The target was an mRNA interferase from Lactobacillaceae, an enzyme that cleaves messenger RNA; the sequence may cover only one domain. The site combined a patch of β-strands with neighboring loops, and the binder was a 122-residue nanobody.

Target: MAMYAKQGQIGWMNLSPTVGHEQGRRRPVLIVSNNYFNQHNGGMVKVVPITTNEKEFPLHIELPDDLPIEGKVLLEHERSIDIVSRKFEVICEVPDDYMKKIVHLMKLTY

Starting nanobody: QVQLQESGGGLVQAGGSLRLSCAAAGRTLNDYIIGWFRQAPGKEREFVGTMNFRRGSTYYADSVKGRFIISRDNAKNTVYLQMNSLKPEDTAVYYCAAGPPRGTPRGDYQYWGQGTQVTVSS

This is the structural model for those sequences.
């Protein structure tokens, strides 16, 4: 397990409203908050979900083809979430240039 | 259902090499991501690396990058972990796990092997 969540990591996380039991909905997310924030907020990070939804939308950005996981990040669905209680399980990490693109696009919505 | 069996563990001297196998029964691994994990006594389970079995794409944890190589043999429905330049801190029980290859609402590593012990002596 990583010692802390890192910007650019993709992993499975429980995003259901309640933490508990086997009912939780785990889905892949991309960590978009920077590492200073991640290290200094008691386990809170900002994430965007990943889906295979075919709907075209400007803020649905394809993952790079060379990653182990497939899908699109949904930038308009950014959430702040407690990574410790939500059991984040790493899959991979996006390239730096991709992450810079994601951050740039997210800034356009503020 | 997928049943995973690790093998190939053992005792090896530092600087040596070892190849682990993760053989699957029940279903083809073509529809799965295969992850390698390890757990040393008294420590949390640590991510080692992943492979999308069908695409062949991989990702490695920083601690093993450049030393470990994940490969596959589709005909044998098997994933391998080639471990080179082994260090005492690589000593652990190694597990393989299988999960879905795409962003689905019910994604996680669903199937786990029972583990194989790797011990690296100095």

Residues are numbered sequentially along each chain, not by an antibody scheme. All structures and outcomes here were computed, and none was measured. Each mutant was built on and compared with the best design so far, called the reference.

## Y59I

In the nanobody's CDR2, Tyr59 lay against target Pro68, Cys92 and Glu93, and hydrogen-bonded to Glu93. Y59I was predicted to destabilize the complex severely. No reliable binding arrangement emerged, perhaps because isoleucine has neither the ring's reach nor its hydroxyl.

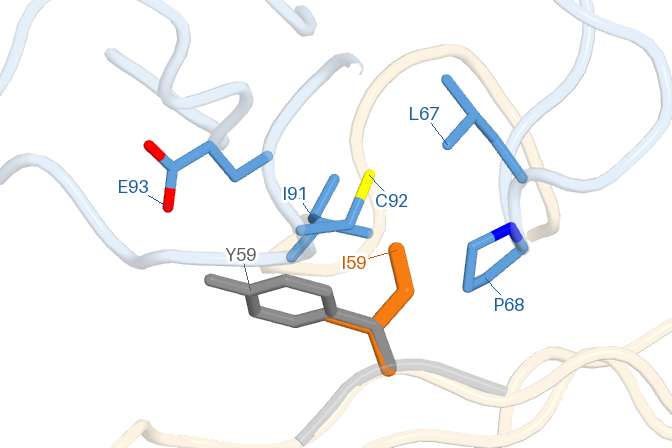
Y59I overlaid on the reference pose near Pro68, Cys92 and Glu93, with the old side chain gray, the new one orange and target residues blue. The close-ups each come from a single predicted structure, whose polar contacts are dashed; the text goes by what most predictions agree on, which may be fewer bonds.

## G107D

Gly107, in CDR3, shared a backbone hydrogen bond with target Arg26. With G107D, predicted affinity decreased. Aspartate only grazed target Trp12 and Arg26, and backbone bonds vanished both here and at binder Gly103. The loop may have accommodated a side chain poorly.

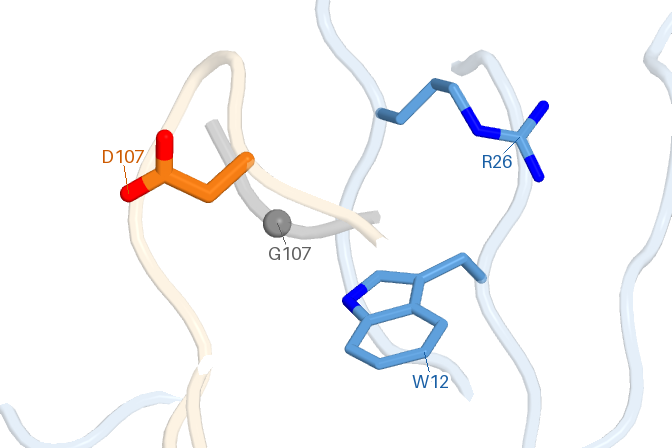
G107D beside target Trp12 and Arg26.

## Y109F

Tyr109 of CDR3 rested on target Trp12 and Glu89. The Y109F mutant was inferior by the score. Phenylalanine kept Trp12 but lost Glu89, and binder Gly107 lost its bond to the target, suggesting that the hydroxyl helped seat the loop.

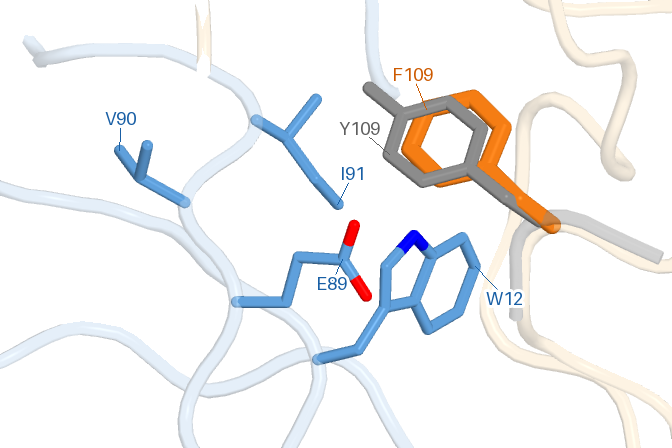
Y109F with target Trp12 and Glu89.

## G103P

Gly103, in CDR3, made backbone hydrogen bonds with target Thr52 and Glu70. G103P was predicted to be beneficial and became the reference. Proline gave up those bonds but nestled against target Pro28, Ile50, Thr51 and Thr52, while binder Arg102 gained a salt bridge to Glu70. The ring probably filled vacant space and stiffened the loop.

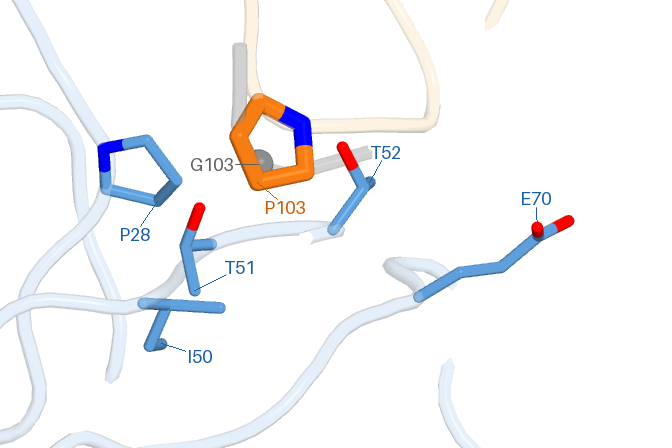
G103P among target Pro28, Ile50, Thr51 and Thr52.

## S57Y

Ser57 in CDR2 touched target Leu67. Predicted affinity fell with S57Y. Tyrosine merely brushed target residues 66–68, and binder Arg55 lost its bond to the Leu67 backbone. The ring may have been awkward to fit against this loop.

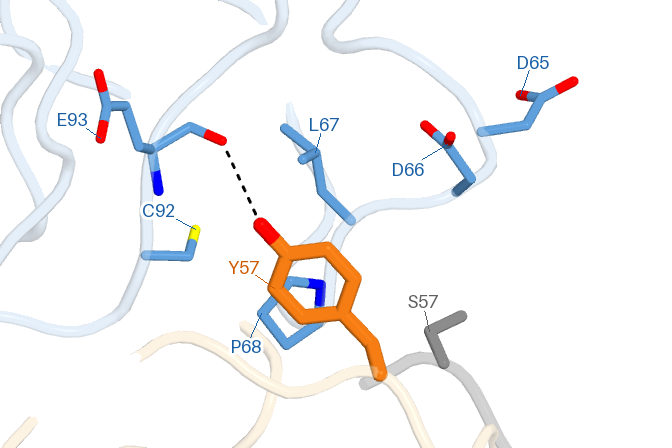
S57Y alongside target Asp66, Leu67 and Pro68.

## D108Y

Asp108 of CDR3 contacted target Trp12 and formed a salt bridge with Arg26. D108Y was predicted to be strongly deleterious. The mutant could not be placed on the target with confidence, plausibly because a bulky neutral ring had replaced Arg26's charge partner.

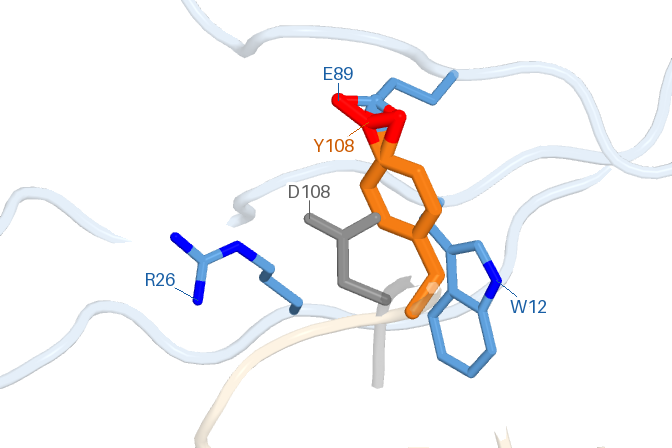
D108Y near target Trp12, Arg26 and Glu89.

## P101A

The backbone of CDR3's Pro101 hydrogen-bonded with that of target Glu70. P101A was predicted to stabilize the complex and was carried forward alongside G103P. The bond remained, and binder Asn52 gained one to Glu70, while binder Ile33 and Phe47 picked up target Ile69 and Ile91, respectively. A small, less constrained residue may have let the surfaces settle together.

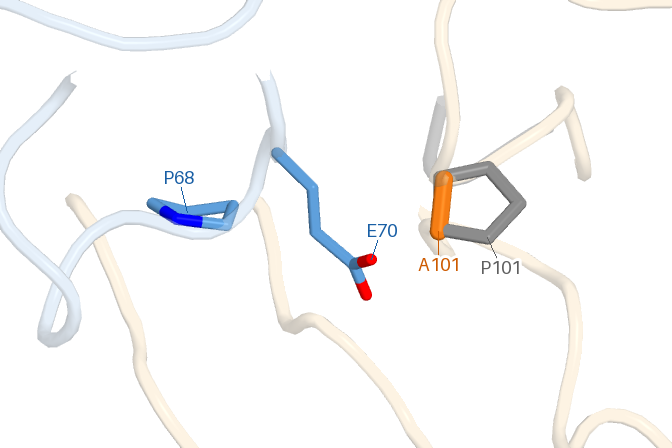
P101A next to target Pro68 and Glu70.

## D108L

In the updated reference, Asp108 still paired with target Arg26. The D108L mutant was far inferior by the score. Leucine touched target Trp12 and Ile91, but the salt bridge disappeared, and binder Phe47 and Thr50 lost their packing on Ile91. Hydrophobic contact was apparently a poor exchange for the charge pair.

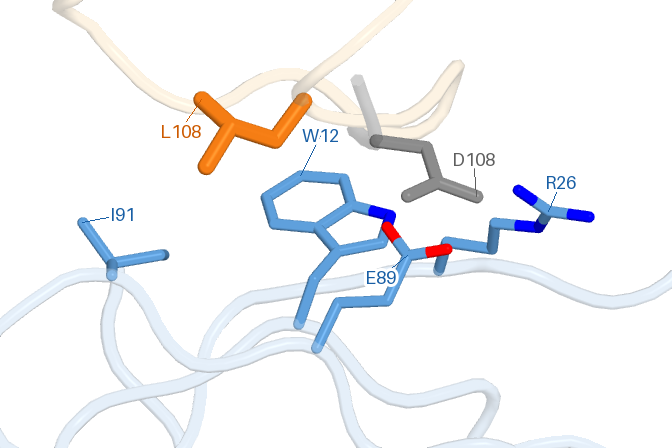
D108L with target Trp12, Arg26 and Ile91.

## A101M

Ala101 met target Glu70 through a backbone hydrogen bond. A101M lowered predicted affinity. Methionine kept the bond and leaned on Glu70, but contacts gained with alanine, from binder Ile33 and Asn52, were lost. Its length probably crowded this region.

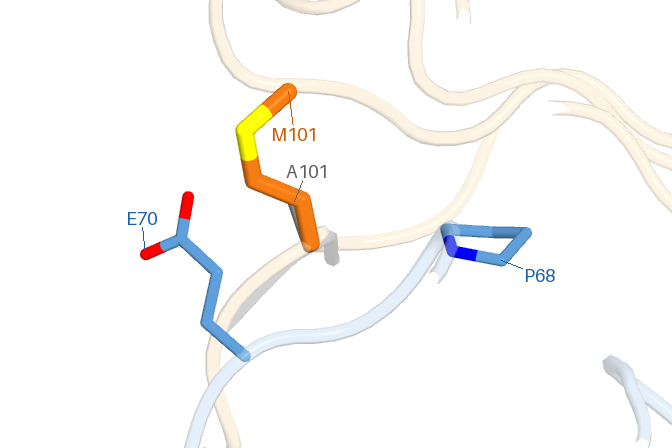
A101M by target Pro68 and Glu70.

## G107D on the updated reference

With Pro103 and Ala101 in place, Gly107 still bonded to the backbone of target Arg26. Here G107D was predicted to be deleterious. Aspartate hardly reached Arg26, forming neither that bond nor a salt bridge, which again suggested a poor fit for a side chain.

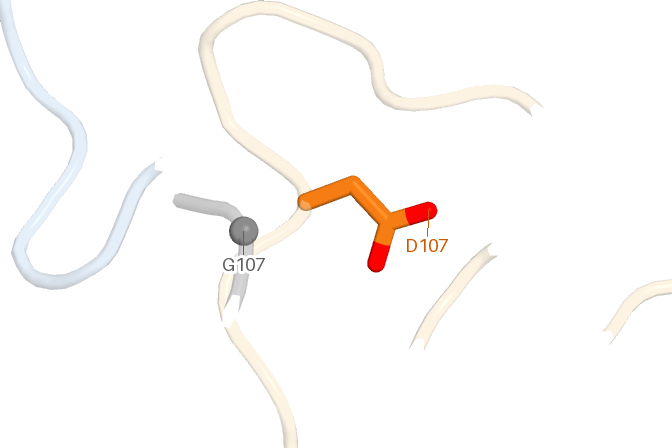
G107D, with the previous binder overlaid on the new pose and no target residue close enough to show.

## P105S

Pro105 in CDR3 made backbone hydrogen bonds with target Arg25 and Arg26. Predicted affinity increased with P105S, and this mutant became the reference. The serine backbone bonded to target Arg27 instead, and binder Arg102 and Pro103 gained bonds to Thr52. Pro103 also traded target Ile50 and Thr51 for Trp12. Removing the ring frees a backbone NH and may have let the loop reseat.

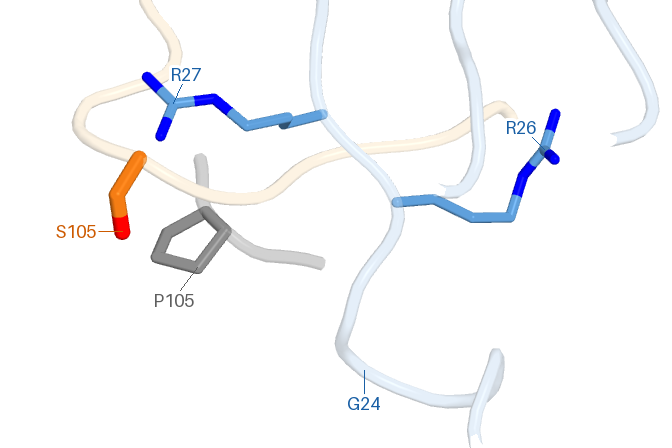
P105S near target Gly24, Arg26 and Arg27.

## G107Y

The backbone bond from Gly107 to target Arg26 had survived that rearrangement. G107Y was predicted to destabilize the complex greatly. Tyrosine skimmed target Trp12, Gly24 and Arg26 without the bond, and binder residues 102–104 each lost a contact. Its bulk likely displaced the loop.

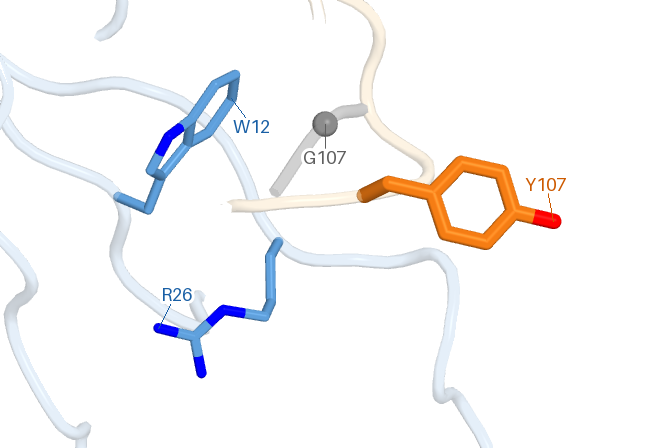
G107Y beside target Trp12 and Arg26.

## P100N

Pro100 of CDR3 sat against target Trp12. By the score, P100N was inferior. Asparagine scarcely touched Trp12, and little else changed. A polar amide is presumably a poorer partner for the indole than proline's nonpolar ring.

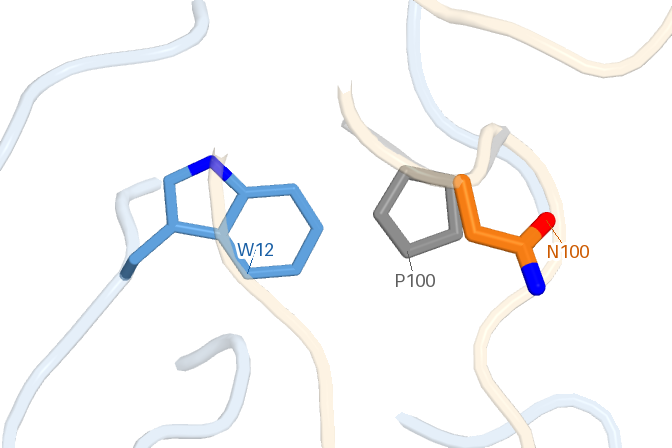
P100N next to target Trp12.

## G107I

G107I put a branched, nonpolar side chain on the residue whose backbone bonded to target Arg26. Predicted affinity dropped. Isoleucine contacted target Arg25 instead, the pose shifted, and binder Thr50 and Ser57 lost contacts with target residues 66–68. Making room for it seemed to disturb even CDR2.

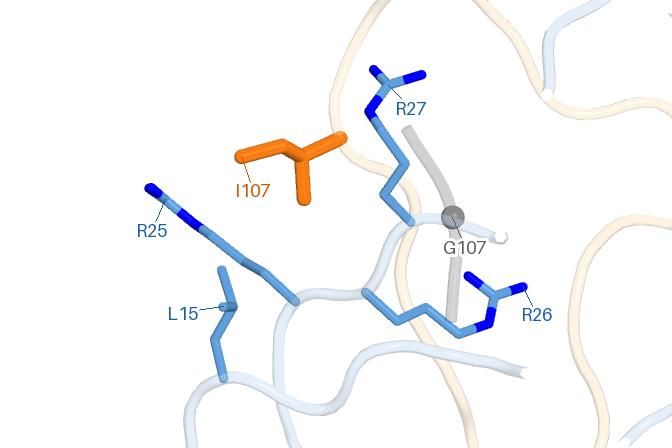
G107I near target Arg25, Arg26 and Arg27, with the previous binder overlaid on the new pose.

## S57K

Ser57 now touched target Asp66 and Leu67 and hydrogen-bonded to the Leu67 backbone. S57K was predicted to be neutral and was not adopted. Lysine kept both packing contacts but lost the bond, which was evidently dispensable, and made no salt bridge with Asp66.

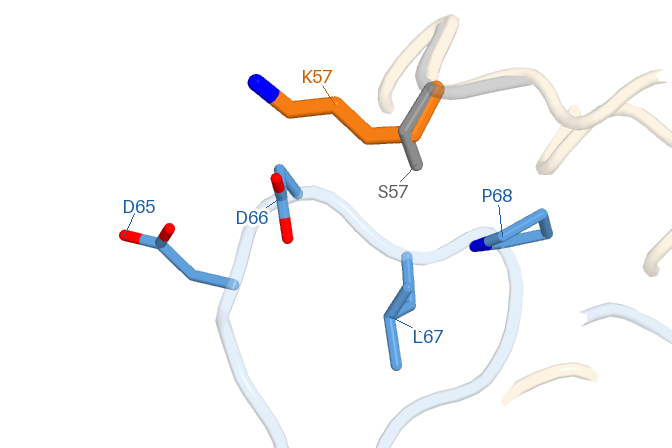
S57K along target Asp65, Asp66 and Leu67.

## G107S

G107S added a small polar side chain at the backbone link to target Arg26. It was predicted to destabilize the complex. Serine preserved that link and touched target Trp12, although binder Arg102 lost its bond to Thr52. Keeping the link was thus not enough; the loop may depend on glycine's conformational freedom.

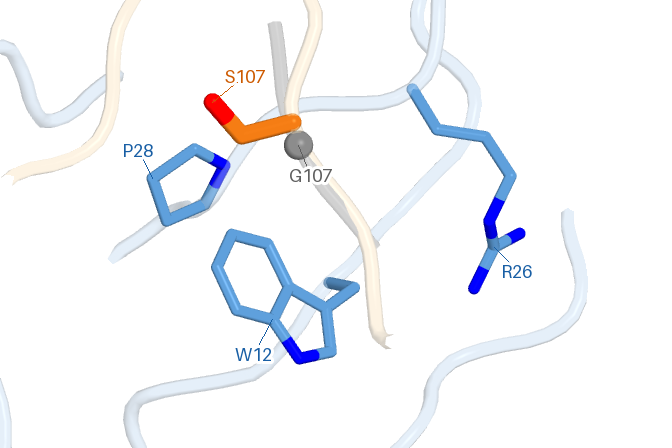
G107S with target Trp12, Arg26 and Pro28.

## S57V

S57V replaced the serine that lay on target Asp66 and Leu67 and bonded to the latter. Predicted affinity was essentially unchanged, so the reference stayed. Valine lost the bond but added contact with target Pro68, possibly an even trade.

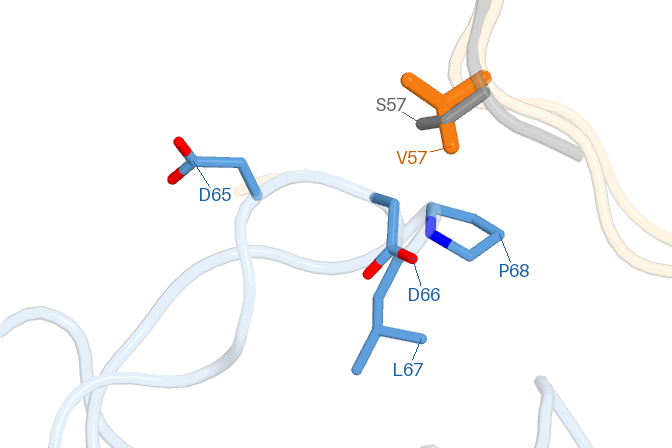
S57V against target Asp66, Leu67 and Pro68.

## The final design

The best design carried P101A/G103P/P105S, all in CDR3. It was far superior to the start by the score, and its interface was predicted with confidence.

Final nanobody: QVQLQESGGGLVQAGGSLRLSCAAAGRTLNDYIIGWFRQAPGKEREFVGTMNFRRGSTYYADSVKGRFIISRDNAKNTVYLQMNSLKPEDTAVYYCAAGPARPTSRGDYQYWGQGTQVTVSS

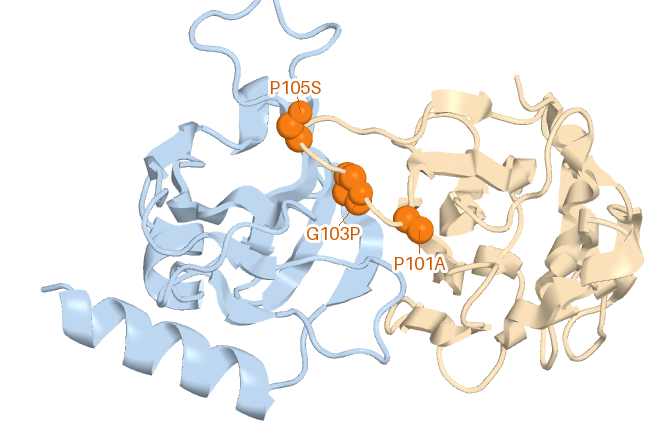
The final complex, with the target pale blue, the binder pale orange and the substituted side chains as orange spheres.

## What this target wants

The predictions favored an acidic residue at binder position 108, paired with target Arg26, and tyrosine at 59, spanning target Pro68, Cys92 and Glu93. Neutral replacements at 108 and isoleucine at 59 were very costly. Target Trp12 was best served by the rings of binder Pro100 and Tyr109, the latter with its hydroxyl.

Elsewhere in CDR3, the models preferred small alanine at 101, proline at 103 against target Trp12, Pro28 and Ile69, and serine over proline at 105. They favored leaving 107 as glycine, since every side chain tried there lowered predicted affinity. Long methionine at 101 and polar asparagine at 100 were also disfavored. CDR2 position 57 accepted serine, lysine or valine, whereas tyrosine, tried on an earlier reference, fared worse.

In the final model, binder Arg54, Arg55 and Arg102 formed salt bridges with target Glu70, and Arg45 with Glu89, while binder Ile33, Phe47 and Thr50 covered target Ile91. These positions were never varied, so their individual importance remained untested.